# Binding the strand edge of an Sm domain

The binder covers the edge of a β-sheet, along with a neighbouring helix and loops, on an Sm domain-containing protein from the TACK group. This surface offers backbone hydrogen bonds and hydrophobic side chains, bordered by lysines.

Target sequence: MEMSKYSEQDDMTAKNPLSVIFKHVGSTITVVLKSGEKYTGILSKVDNYMNLLIDEAIEEYGDKTTRYGRVLIRGNNILYIQLNKL

Starting minibinder, 76 residues: DTFLVFNSSARDGLPRAIGVLGDRLDRADRRVTDPRLRRRVRRYRRLARRMRRTRDARALNRLAFAVARLVAAIAQ

In silico complex, binder last:
């Protein structure tokens, strides 16, 4: 099977993970780490390595909720990011 | 509508990531009524099961984006 122009067009709209994340700067996102912690807060910055700076971050782990201020999340610790429709 | 973006270098987390997608597809399978969309749900479930052996997080993200669009279409 060959990739067609149609497939490339789809690729441009939503296929680059970083470009999708960059569009959510300023919005509230949720980040789930490989170790199980979940952070919800305002995405302030993202770099090419998927390192994230999150403002007003709230951590959930097990039954515990902890409020943090600004949190730096290293990309290699991220399992996935939840992005809501703008 | 929620998009999932997986870390492209999360090789050690891939089984959990595939599980997250599997759970979303299982929920979609229970809710879908349109036969065309149901066939896509079942196709993506088979692909996710095959990807348990993959170490390619980029392929996982392509599937994750496709699943997000499919779930949104089912919700309409």
């Amino acid at each position: 099977m060959e990739m067609s122009k149609y497939s490339e067009q789809d690729d441009m709209t939503a296929k680059n993970p970083l470009s999708v994340i960059f569009k959510h700067v300023g919005s509230t996102i949720t980040v789930v780490l490989k170790s199980g912690e979940k952070y919800t807060g305002i995405l302030s910055k993202v770099d090419n390595y998927m390192n994230l700076l999150i403002d007003e971050a709230i951590e959930e782990y097990g039954d515990k909720t902890t409020r943090y201020g600004r949190v730096l999340i290293r990309g290699n610790n991220i399992l996935y990011i939840q992005l809501n429709k703008l | 509508d929620t998009f999932l973006v997986f870390n492209s270098s999360a090789r050690d987390g891939l089984p959990r990531a595939i599980g997250v997608l599997g759970d979303r597809l299982d929920r979609a399978d229970r809710r879908v009524t349109d036969p065309r969309l149901r066939r896509r749900v079942r196709r993506y479930r088979r692909l996710a099961r095959r990807m348990r052996r993959t170490r390619d997080a980029r392929a996982l993200n392509r599937l994750a984006f496709a699943v997000a669009r499919l779930v949104a279409a089912i919700a309409q």

All structures and outcomes here come from computation, with no affinity measured. Each step makes substitutions in the reference, the best design so far.

## The paired strand and the helices around it

Step 1. What does D1E/F6D/D12F do to the binder's N-terminus, strand and first helix?

Prediction: It ranks worse, and the start remains the reference. Originally D1 hydrogen-bonds to target K85, F6 rests on target Y80, and D12 forms a salt bridge with target K34. The variant cannot be placed reliably; losing the ring or the charge pair could contribute.

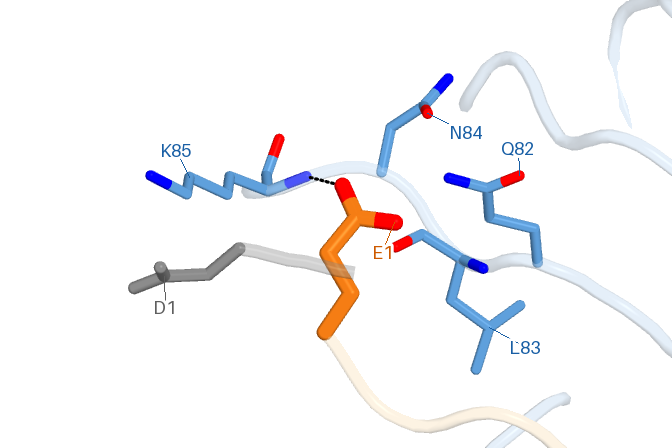
D1E, with the old side chain gray, the new one orange, and target Q82, L83, N84 and K85 blue. The close-ups each come from a single predicted structure, whose polar contacts are dashed; a bond that most other predictions lack is treated as absent in the text.

Step 2. What follows from G13S in the first helix?

Prediction: A large predicted gain makes this the reference. Glycine grazes target L79, while serine grazes target K34 too. Elsewhere, binder R62 and L63 gain contacts with target A14 and M12, respectively. Serine's own contacts are slight, so it may act by making the helix less flexible.

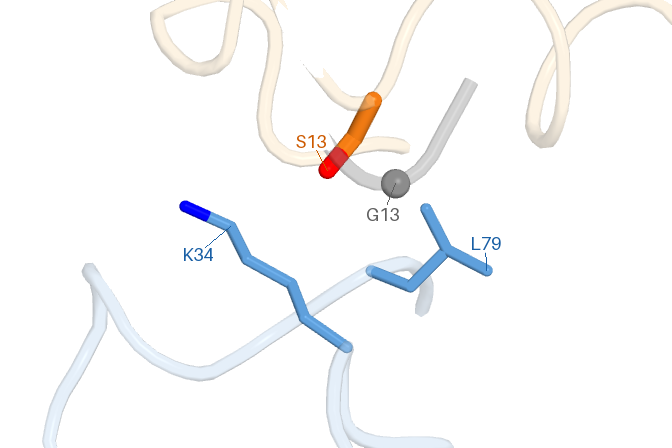
G13S beside target K34 and L79.

Step 3. How does A17E/R62W, in the first and third helices, fare?

Prediction: It is expected to hurt greatly and is dropped. Position 17 still only brushes target L79, but W62 trades arginine's packing against target M12 and A14 for M3. The binder shifts, and its N7 loses a hydrogen bond to target I78. The bulky ring may fit poorly, though neither substitution is tested alone.

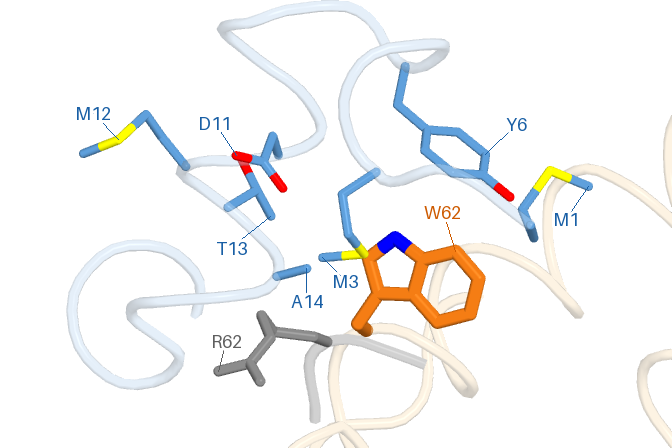
R62W with target M3, M12 and A14.

Step 4. Does R36K/Y44F in the second helix matter?

Prediction: The ranking is essentially unchanged, so the reference stays. Position 36 has no lasting target contact either way. Y44 skims target D11, whereas F44, lacking the hydroxyl, lies against target D10 and M12 without evident benefit.

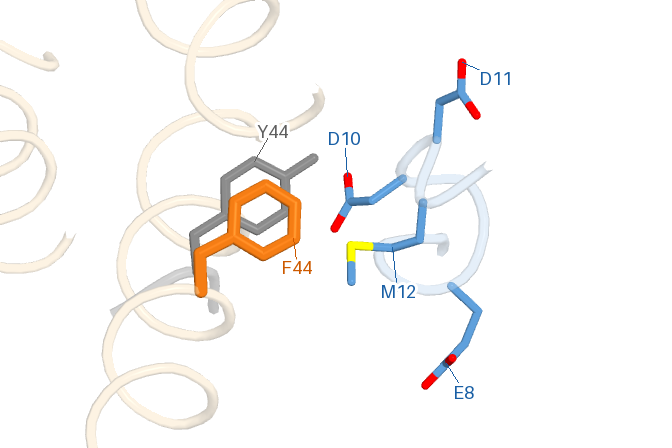
Y44F near target D10, D11 and M12.

Step 5. What about M51G in the same helix?

Prediction: It ranks far worse and is set aside. M51 has no persistent target contact, and the variant's placement is uncertain, so contacts offer no explanation. Glycine may loosen the helix in this particular sequence.

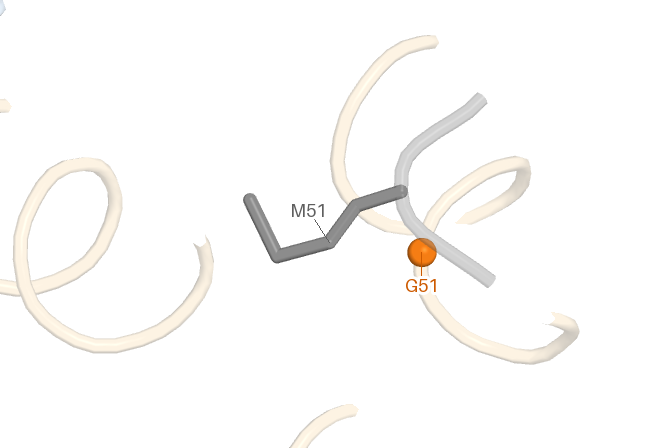
M51G, with no target residue near enough to draw.

Step 6. What happens with R16A in the first helix?

Prediction: It is predicted to weaken binding, so R16 stays. Alanine still touches target L79 but cannot supply arginine's hydrogen bond to the backbone of target K34. Reaching that loop probably takes a long side chain with a donor at its tip.

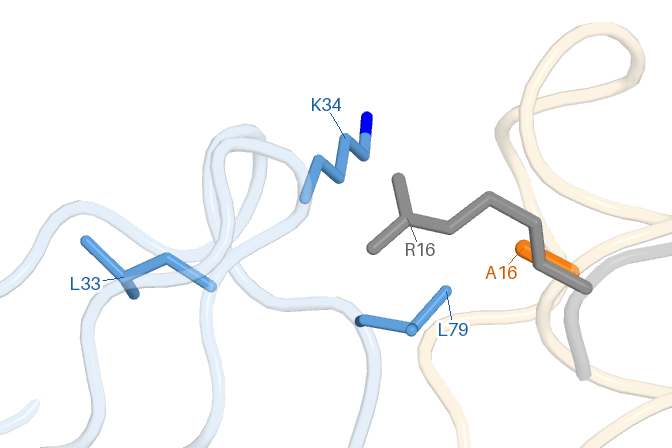
R16A beside target L33, K34 and L79.

## The third helix and the strand's centre

Step 7. How does L63I/R69Y in the third helix compare?

Prediction: It ranks worse and is not kept. L63 lies against target M12, and R69 hydrogen-bonds to the backbone of target D11; neither replacement holds a contact. Those losses may outweigh any relief from removing a positive charge near target K15.

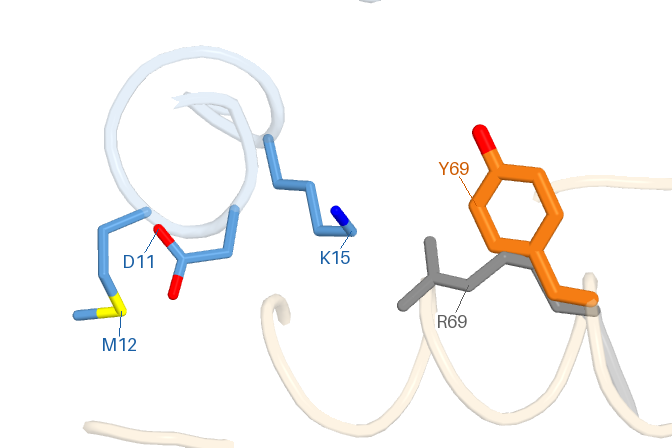
R69Y near target D11, M12 and K15.

Step 8. What comes of T2E/V5L/S13G, in the strand and first helix?

Prediction: A large predicted loss leaves the reference in place. There, T2 hydrogen-bonds to target N84, and V5, whose branched shape suits strands, nestles against target P17 and I21. The variant has no dependable bound arrangement. Undoing step 2 plausibly contributes, but the effects cannot be separated.

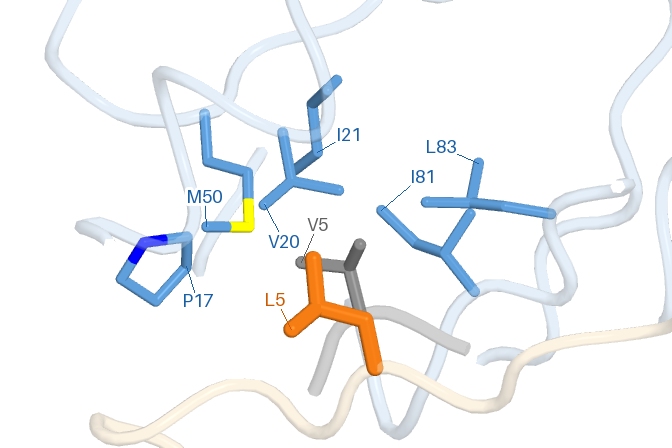
V5L among target P17, V20, I21 and I81.

Step 9. What is the effect of F65A/R69Y in the third helix?

Prediction: The pair is predicted to impair binding severely and is discarded. F65 covers target K15 and V20, whereas alanine meets target T13 in a shifted complex. Y69 again loses the bond to target D11. The fall exceeds that in step 7, which shares R69Y, suggesting that the F65 ring helps seat this helix.

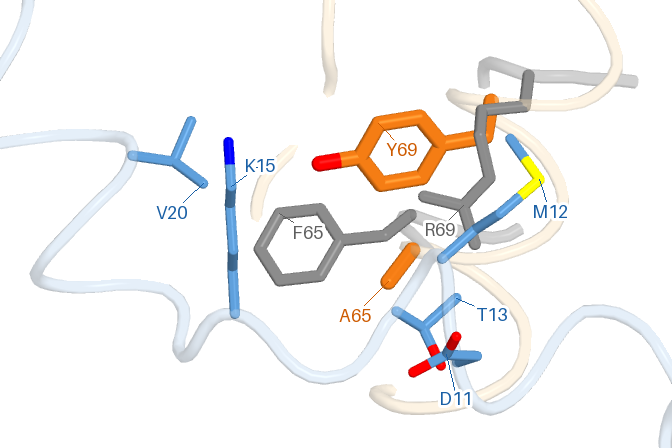
F65A and R69Y with target D11, T13, K15 and V20.

## The strand's end and the following loop

Step 10. Where does N7P/R62Q, in the loop and third helix, rank?

Prediction: It ranks better and becomes the reference. Proline lacks hydrogen-bond donors and gives up N7's bonds to target G75, I78 and L79, while packing against target M50 and I78. Binder S9 gains hydrogen bonds to target K34 and G75, perhaps compensating. Q62 preserves arginine's contacts with target M12 and A14 without the charge. Either substitution could be responsible.

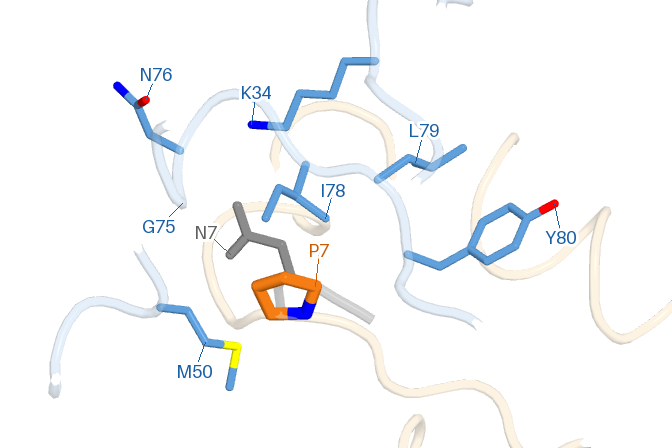
N7P beside target M50, G75, I78 and L79.

Step 11. How does V5M/F6L/P7F, along the strand and loop, turn out?

Prediction: It is expected to hurt badly and is rejected. The replaced residues pack against target P17 and I21, Y80, and M50 and I78, respectively. With no trustworthy model of the new complex, crowding at positions 5 and 7 and loss of the F6 ring are only possible causes.

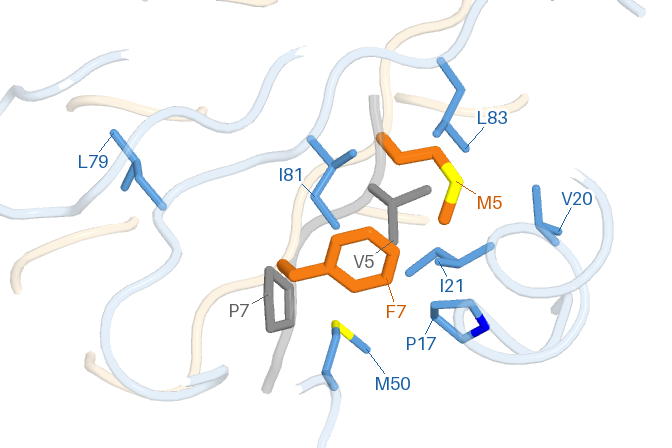
V5M and P7F with target P17, I21 and M50.

Step 12. What does P7N/I18Y/M51G do across the loop and first two helices?

Prediction: It is predicted to strengthen binding, and all three substitutions carry forward. N7 regains hydrogen bonds to the backbone of target G75 and L79 and keeps proline's packing partners, while binder S9 loses its contacts. Positions 18 and 51 make no steady contact before or after. The restored bonds may help, but are not tested separately. M51G, costly alone in step 5, is accommodated here, so its effect seems to depend on context.

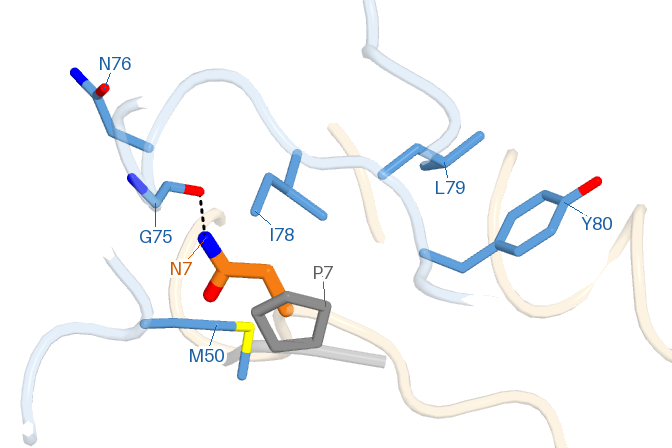
P7N beside target M50, G75, I78 and L79.

Step 13. Does A10Y/R69N, in the loop and third helix, change anything?

Prediction: It ranks about level, and the reference stands. A10 brushes target K34, while the larger tyrosine reaches target N76. Position 69 has no stable contact in either design.

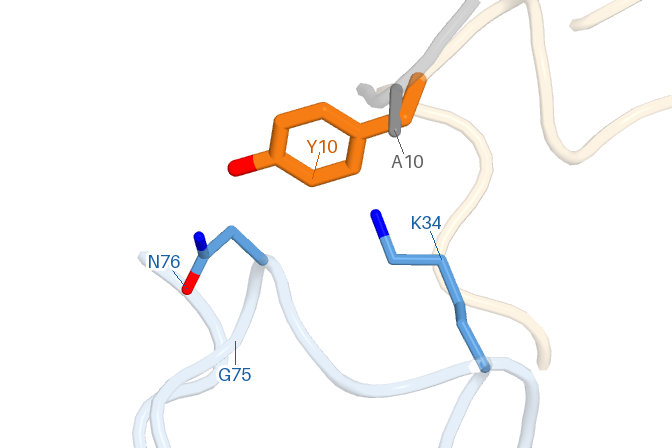
A10Y near target K34, G75 and N76.

Step 14. What does the strand substitution F6L do alone?

Prediction: The predicted loss is large, so F6 stays. Both side chains touch target Y80, but a flat aromatic ring probably fits against tyrosine better than branched leucine does. Neighbouring binder N7 also exchanges packing against target M50 for a hydrogen bond to target I78.

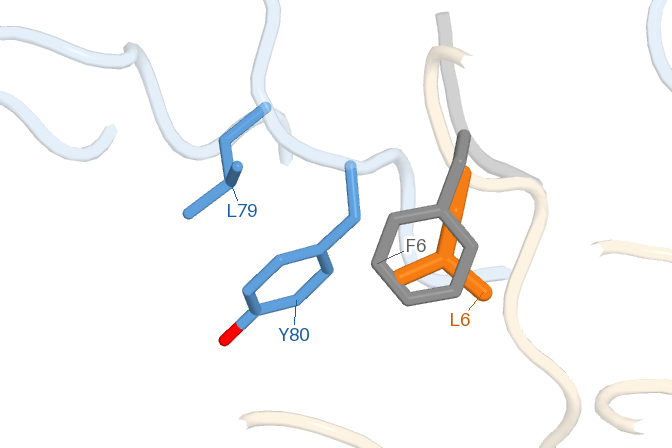
F6L beside target L79 and Y80.

## The flanking helices and the loop

Step 15. How does A10W/S13Q/F65E, in the loop and the first and third helices, fare?

Prediction: It is expected to hurt and is not adopted. W10 and Q13 turn glancing contacts with target K34 into packing, and W10 hydrogen-bonds to target N76. E65 bonds to the backbone of target K15 but forfeits phenylalanine's packing against target K15 and V20. A charged group may suit that nonpolar patch poorly, although F65E is not isolated.

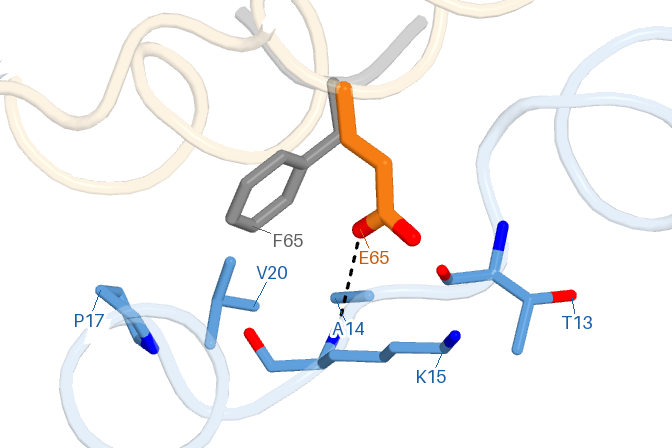
F65E near target K15, P17 and V20.

Step 16. What follows from R43K in the second helix?

Prediction: The effect is roughly neutral, and R43 is retained. Lysine keeps the charge and touches target E8, where arginine has no regular partner. This peripheral contact appears to add little.

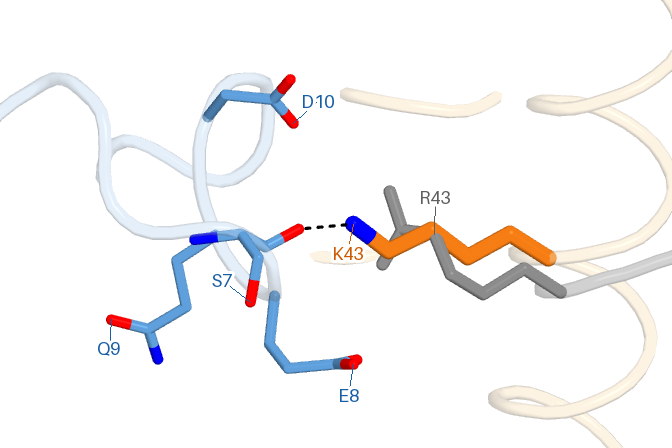
R43K near target S7, E8, Q9 and D10.

Step 17. What results from N7W/R69N, in the loop and third helix?

Prediction: It ranks far worse, leaving the reference unchanged. Tryptophan keeps the backbone bond to target L79 and spreads onto target P17, L18 and Y49, but loses the hydrogen bond to target G75. Binder T2 also loses its bond to target N84, while N69 merely skims target K85. Since R69N appears in the neutral step 13, the bulky W7 is the likelier cause, perhaps by straining the strand pairing.

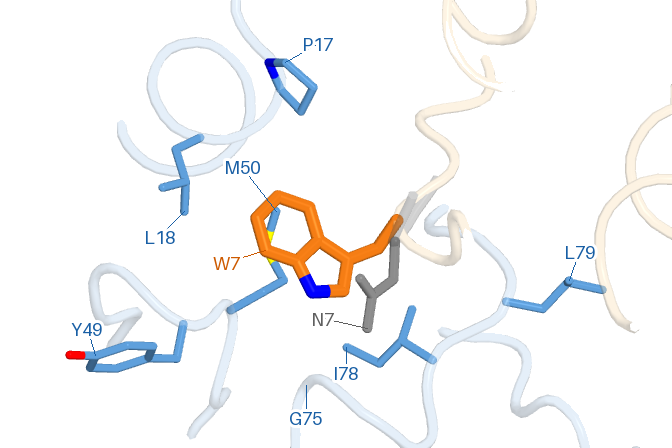
N7W among target P17, L18, Y49, M50 and G75.

## The whole interface

The best design comes from step 12. It carries G13S/I18Y/M51G/R62Q, ranks far better than the start, and has a confidently modelled interface.

Final sequence: DTFLVFNSSARDSLPRAYGVLGDRLDRADRRVTDPRLRRRVRRYRRLARRGRRTRDARALNQLAFAVARLVAAIAQ

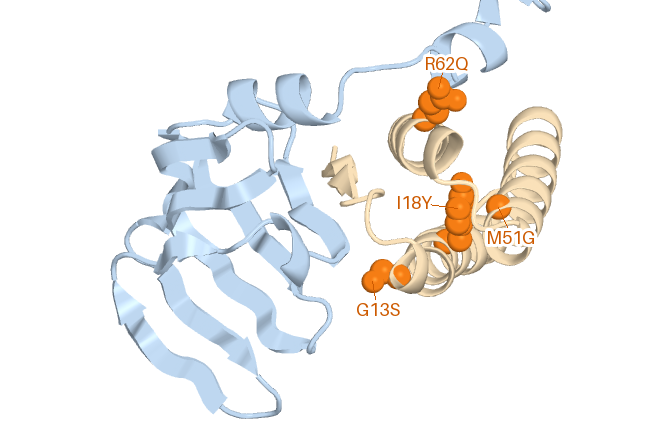
The final complex, with the target pale blue, the binder pale orange, and side chains that differ from the start as orange spheres.

The predictions favor a binder whose backbone at positions 1, 3, 5 and 7 pairs with target K85, L83, I81 and L79. Along that stretch, they favor aromatic F6 against target Y80 and a compact residue at position 7, where asparagine both packs and hydrogen-bonds. The best design also keeps T2 bonded to target N84 and V5 against target P17, V20 and I21, though neither is varied alone.

In the binder's helices, they favor serine over glycine at 13, arginine at 16 to reach the backbone of target K34, and probably phenylalanine at 65 over target K15 and V20. They argue against removing the ring at 6 and, from combined substitutions, against large aromatics at 7 or 62 and small or acidic residues at 65. Extra contacts from the second helix bring no predicted gain.